The target was a Flavobacteriaceae protein containing a GreA/GreB transcription elongation factor C-terminal domain. Its binding site spanned strands, loops and short stretches of helix, with exposed aromatic and aliphatic side chains bordered by charged ones. Structures and binding outcomes alike were computed, and none was measured.

Target sequence: MKYGSLILEKKEYVLLKRLMNLAAPHRDMVEKNAVKRLNEELAGALIVDEQDMPSDVVRFNSTVTINAGDWNRTIQLVIPSERDAKSDKISIMSLMGMVLIGYSAGDHLRWEFPNGTKELSIVKVKQSGTPTASSVLI

Starting binder sequence: LIFLLNLGNMTVEEAMEYMKELIEEVEEILKEKGFSPEVRNYLLDKMEEFMFYIADIASELKKEQQ

Predicted structure:
């Protein structure tokens, strides 16, 4: 993790905690381990103003290009109500979203695939230029 | 079932496009049948997770054919 800690804007920290609490009853063991790791990172997180957010950190509405060796994907991480598989909008509360949040362009992380653990590389992070209507959580 | 039997003959891109189509169809059905957003999000989150597993499996099967 490039900055040594998870870095979050204050409103996004609150939103993330709310989303994690709403999803908790439905988690399997793999997801519970991911949530546990994310909670540990959140306990040490740096809460900053928007102007101090690094531009290369994966956050709400980030467009992220990942590489898994032989293949790559570009996805946008959105709140669950904004998911759209055909537009590559994936829920930030999905396993992939929870694992990616807080990493930066150039970071590597371990992902447990069915056939074994592989390294994922975060190739590129592009931020949304304008806040969306993410305050509507219905 | 037929998708899984043909996975070894698909590129990663083809497998991912098939999964995206399936996710959209399931989301439409769940909305049409009146499932709550909570239940829909649970199931669709699992399908999104599975989609990345399928991409990896498709990639591994292509390597074995080399």

The 66-residue minibinder met the site with two helices. Helix 1 ran past target W71, R73 and the loop from R83 to D88. Helix 2 set F52 and Y53 against hydrophobic target residues and formed salt bridges on either side of them. Each candidate was compared with the parent sequence, meaning the best design up to that point. All mutations were in the binder.

The candidate N41->Y + L44->W was predicted to bind worse than the starting design. On helix 2, N41 had hydrogen-bonded to target R83 while L44 packed against it. The new rings reached further, Y41 to target S81 and W44 to target D84 and A85, but the hydrogen bond disappeared, as did binder E48's salt bridge to R83. The added bulk may have disturbed the polar network around this arginine.

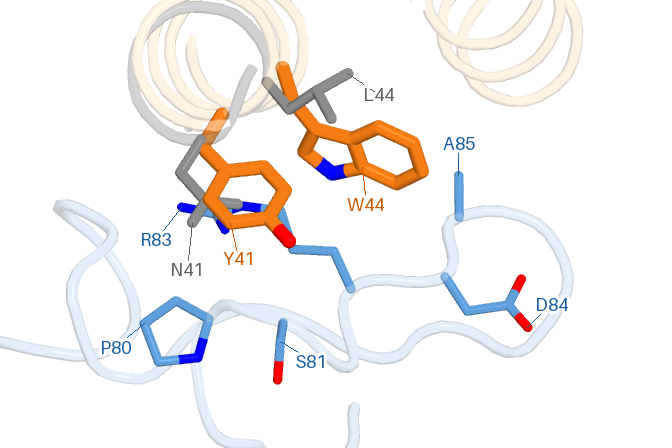
N41->Y + L44->W near target S81, R83, D84 and A85, with old side chains in gray, new ones in orange and target residues in blue. Throughout, dashed lines are the polar contacts of just the one model drawn; only those that persist from model to model count as bonds in the text.

E24->N, on helix 1, was predicted to boost binding. The glutamate had only packed against target K86. Asparagine kept that contact and added hydrogen bonds to target D84 and the backbone of A85. A short, neutral amide can donate hydrogen bonds and plausibly suited the neighborhood of an aspartate better than another acid. N24 was carried forward in the parent sequence.

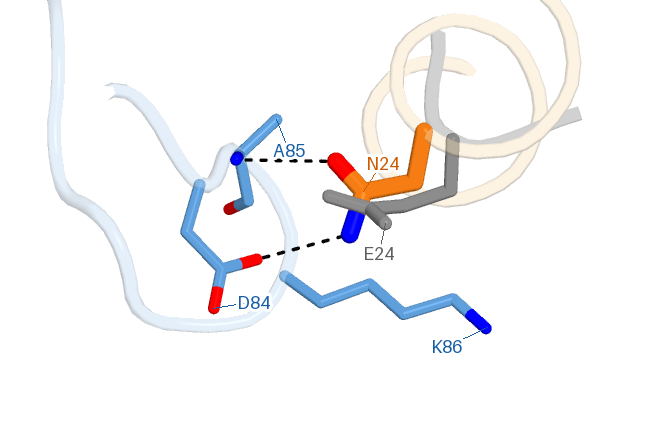
E24->N beside target D84, A85 and K86.

With L44->Q, the design scored below the parent sequence. Glutamine still lay against target R83, but binder E27 lost its packing there and binder N24 lost its hydrogen bonds. Leucine probably gave the aliphatic stem of the arginine a better surface than either this polar side chain or the earlier, bulkier tryptophan.

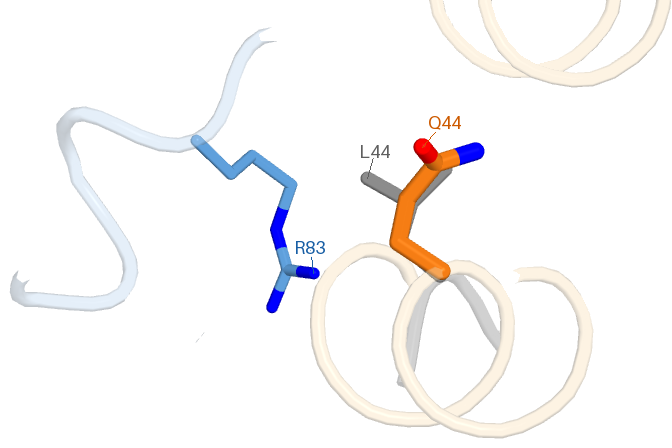
L44->Q beside target R83.

E27->P was predicted to diminish binding sharply. E27 had rested on target R83, whereas proline made no lasting contact with the target. Proline also lacks the backbone NH needed for helical hydrogen bonding, so strain in helix 1 was a likely cause.

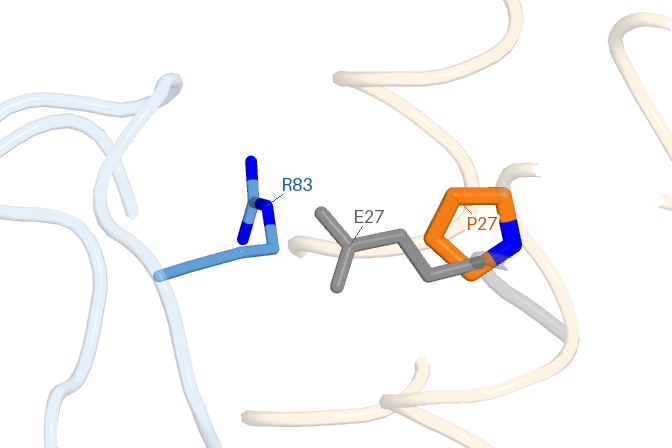
E27->P near target R83.

The next candidate, E13->S + D45->W, scored far below the parent sequence. On helix 1, a glancing contact between E13 and target R73 vanished. On helix 2, tryptophan packed against target A23, P80, S91 and M93, but gave up the salt bridge from D45 to target R83. Binder E27 paired with the arginine instead. Losing the acid at 45 seemed the likelier cost, although the mutations were not separated.

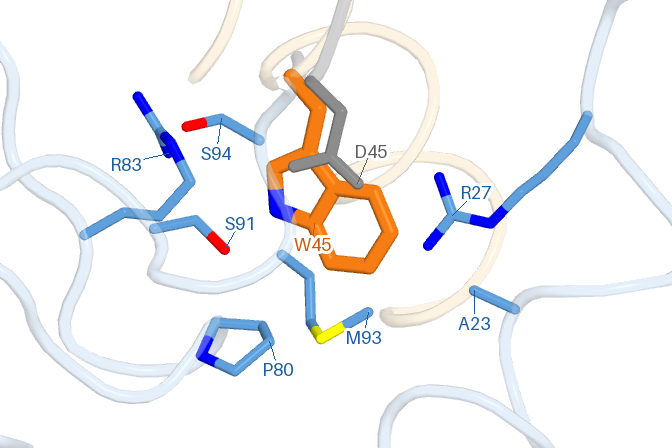
D45->W among target A23, P80, R83, S91 and M93.

Predicted binding was worse for L44->Y + E48->W. Y44 stayed on target R83 and hydrogen-bonded to the backbone of target A85, while W48 packed on target I75, I90 and M96. In exchange, the binder lost E48's salt bridge to R83 and its hydrogen bond to the target S91 backbone. The new contacts apparently did not repay the loss of these polar anchors.

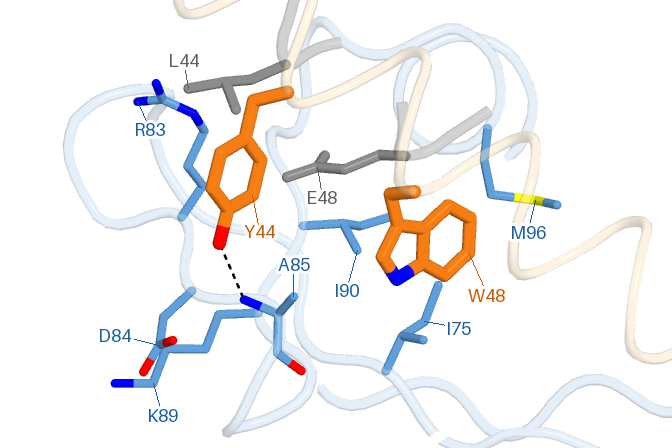
L44->Y + E48->W near target I75, R83, A85, I90 and M96.

E48->K was predicted to bind far worse, and the complex could no longer be modelled with confidence, so no new contacts could be assigned. The mutation put a positive charge where an acid had paired with target R83. Repulsion, added to the lost salt bridge, was a reasonable explanation.

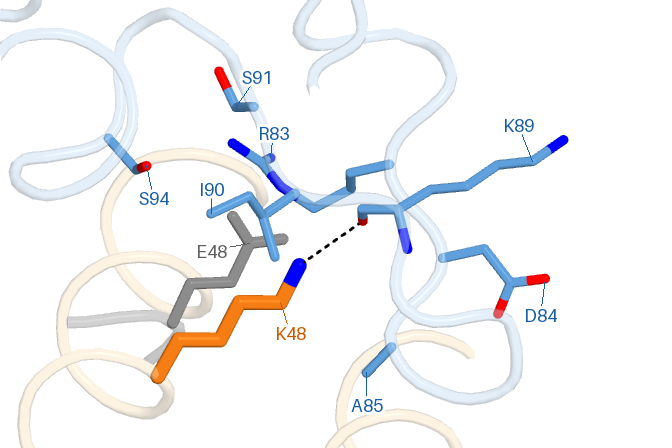
E48->K with target R83, I90 and S91.

A large drop in predicted binding followed I23->F on helix 1. Both side chains packed against target A85, but elsewhere binder V12 and F52 left target W71, and binder M16 left target R73. F52 moved toward target I66 and R73. The ring may have been too large for this position, shifting the helices on the site.

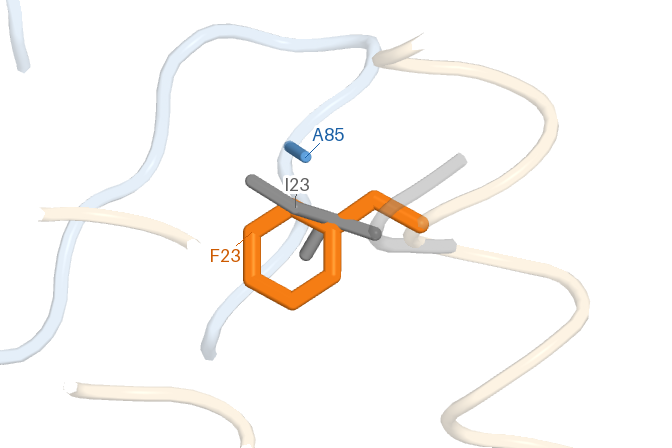
I23->F beside target A85.

M16->Q + A55->F scored well below the parent sequence, by a large margin. Methionine on helix 1 had packed against target R73, whereas glutamine only grazed N72 and R73. On helix 2, F55 kept alanine's contact with target W71 and extended to R73. Weaker nonpolar packing at 16 or crowding at 55 could each have been responsible.

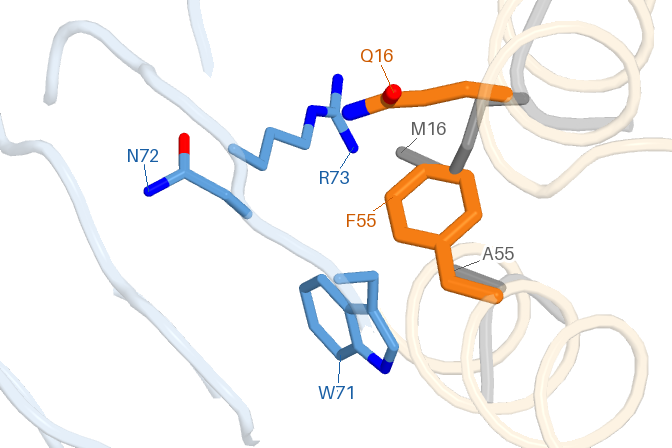
M16->Q + A55->F near target W71, N72 and R73.

The candidate K20->G + D56->W left predicted binding about unchanged. Glycine on helix 1 gave up the salt bridge to target D88 and hardly reached target A85 and K86. Tryptophan on helix 2 gave up the salt bridge to target K118, but packed on target F113, N115 and K118. Either these bridges mattered little or opposing effects cancelled.

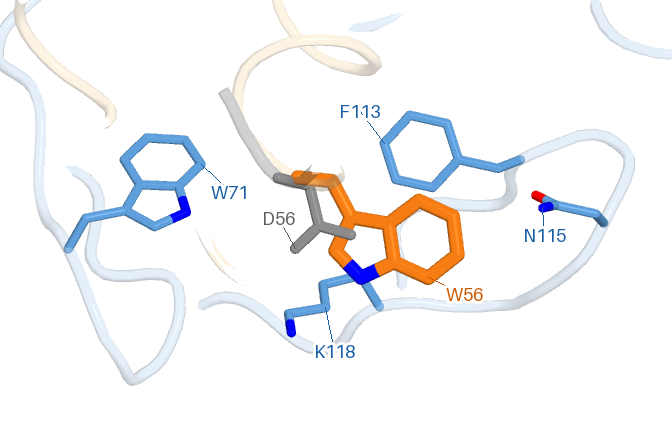
D56->W near target W71, F113, N115 and K118.

I2->N + S59->A scored level with the parent sequence. Position 2, in a loop, had no persistent target contact in either form. On helix 2, alanine settled against target D70 and W71, which serine had only brushed, while binder E60 lost its salt bridge to target K118. The small gain in packing brought no net benefit.

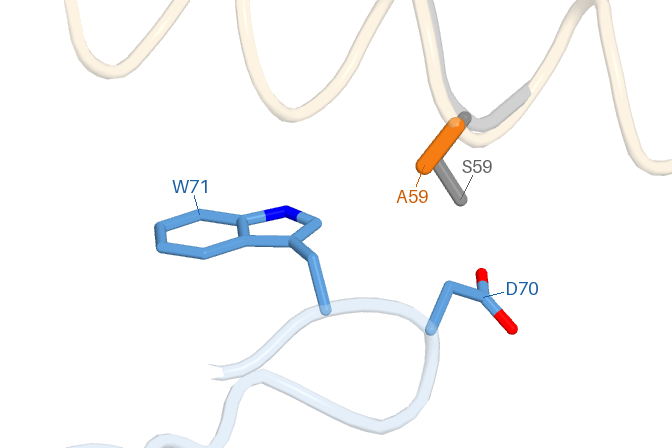
S59->A beside target D70 and W71.

G8->R + M16->F was predicted to bind better. Loop position 8 stayed clear of the target before and after. Phenylalanine kept methionine's contact with target R73 and also reached target W71, and binder D56 gained a hydrogen bond to W71. An aromatic ring suits both an indole and a guanidinium group, making F16 the likelier contributor, though it was not tested alone. The gain came despite the loss of binder N24's hydrogen bonds. Both mutations joined N24 in the parent sequence.

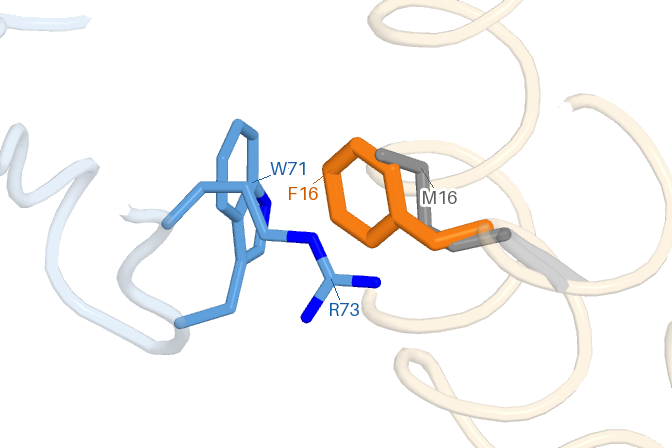
M16->F beside target W71 and R73.

For L5->E + E27->G, predicted binding was essentially the same. Loop position 5 remained off the interface. Glycine dropped the contact with target R83, and binder N24 regained its hydrogen bonds. The side chain at 27 thus appeared dispensable, supporting the inference that proline had harmed the backbone.

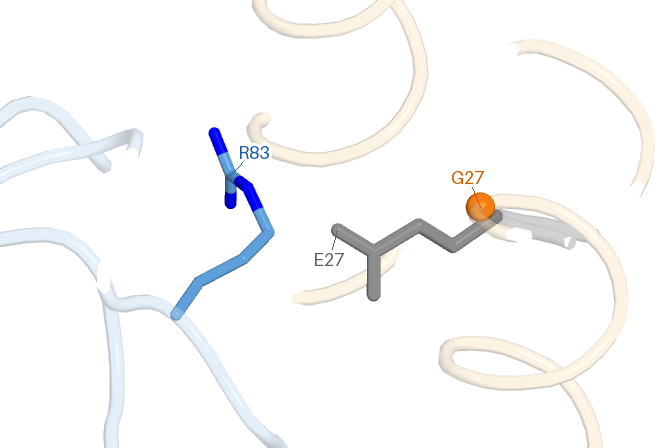
E27->G near target R83.

F16->L + E48->Y was predicted to diminish binding. Leucine lost target W71 and scarcely met target R73. Tyrosine packed on target I75, A85, D88 and I90 and hydrogen-bonded to D88, but lacked the glutamate's bonds to target R83 and the S91 backbone. Either mutation could have been costly, and again an aromatic at 48 came with no net gain.

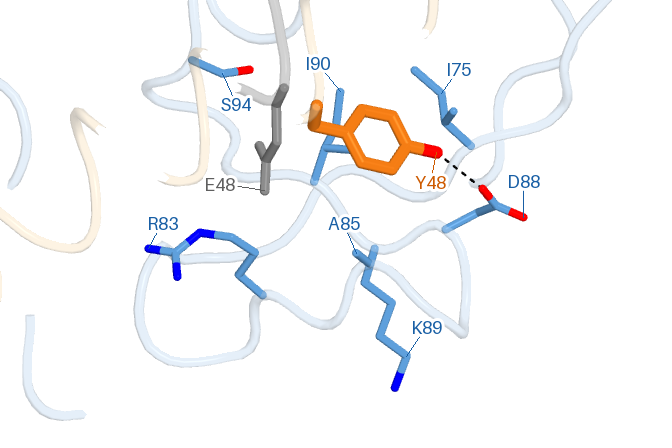
E48->Y among target I75, R83, A85, D88 and I90.

K20->A + D56->W scored about the same as the parent sequence. Alanine kept the packing on target A85 and K86, shedding both the salt bridge to target D88 and an unfavorable approach to the positive target R73. W56 lay on target F113 and K118 without the aspartate's salt bridge to K118 or its hydrogen bond to target W71.

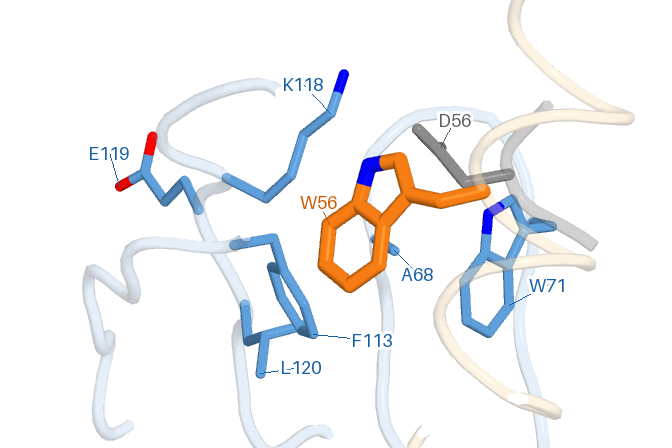
D56->W near target W71, F113 and K118.

On its own, D56->W was predicted to bind worse. The indole packed broadly against target A68, W71, W111, F113, K118 and L120, yet the aspartate's polar bonds were gone, and binder F52 and Y53 came off target W71 and W111, respectively. The ring seemed to displace existing packing. Since the same mutation was neutral alongside G20 or A20, removing binder K20 may have offset its cost.

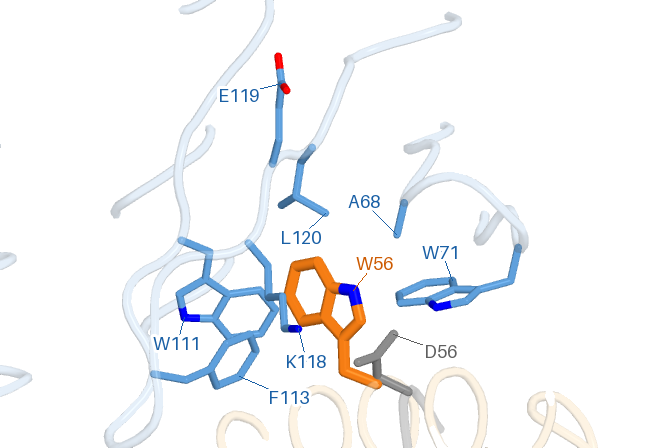
D56->W among target A68, W71, W111, F113, K118 and L120.

K46->Y, on helix 2, scored below the parent sequence. Lysine had formed salt bridges with target D28 and E31, while tyrosine offered only a hydrogen bond to D28. A neutral ring presumably complemented this acidic patch less well than a positive charge.

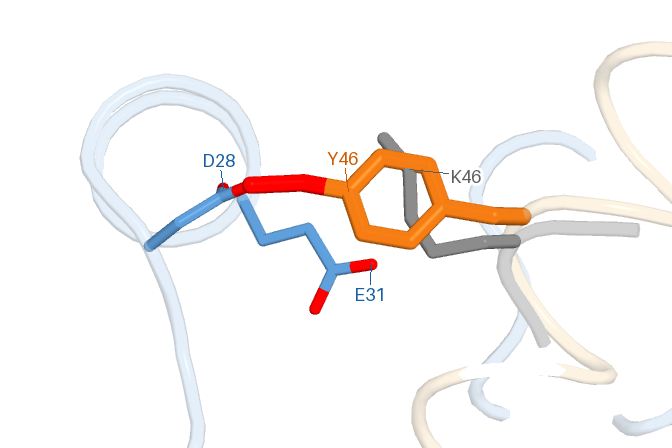
K46->Y beside target D28 and E31.

The best design overall carried G8->R + M16->F + E24->N. It was predicted to bind better than the starting design, and its interface was modelled with confidence.

Final binder sequence: LIFLLNLRNMTVEEAFEYMKELINEVEEILKEKGFSPEVRNYLLDKMEEFMFYIADIASELKKEQQ

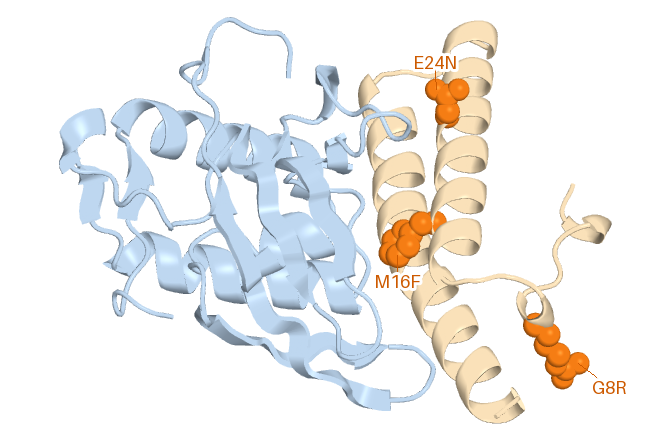
The whole final complex, with the target in pale blue, the binder in pale orange and side chains that differ from the start as orange spheres.

Overall, the predictions favored a hydrophobic center held in place by matched charges. Binder F52 and Y53, which were never mutated, covered target W71, I75, M96, W111 and P114, and an aromatic at binder position 16 appeared to extend this packing across target W71 and R73. Around them, the models favored acids at binder positions 45 and 48 for target R83, lysine at 46 for target D28 and E31, and aspartate at 56 for target K118 and W71. The evidence at 45 came only from a paired mutation. Along the target's R83 to K86 loop, the preferred binder residues were moderately sized aliphatics at 23 and 44 and a neutral amide at 24, while positions 20 and 27 tolerated small residues in the combinations tried. The predictions argued against proline within helix 1, a positive charge at 48, a bulky ring at 23, and trading salt bridges for aromatic side chains, even when those rings touched more of the target.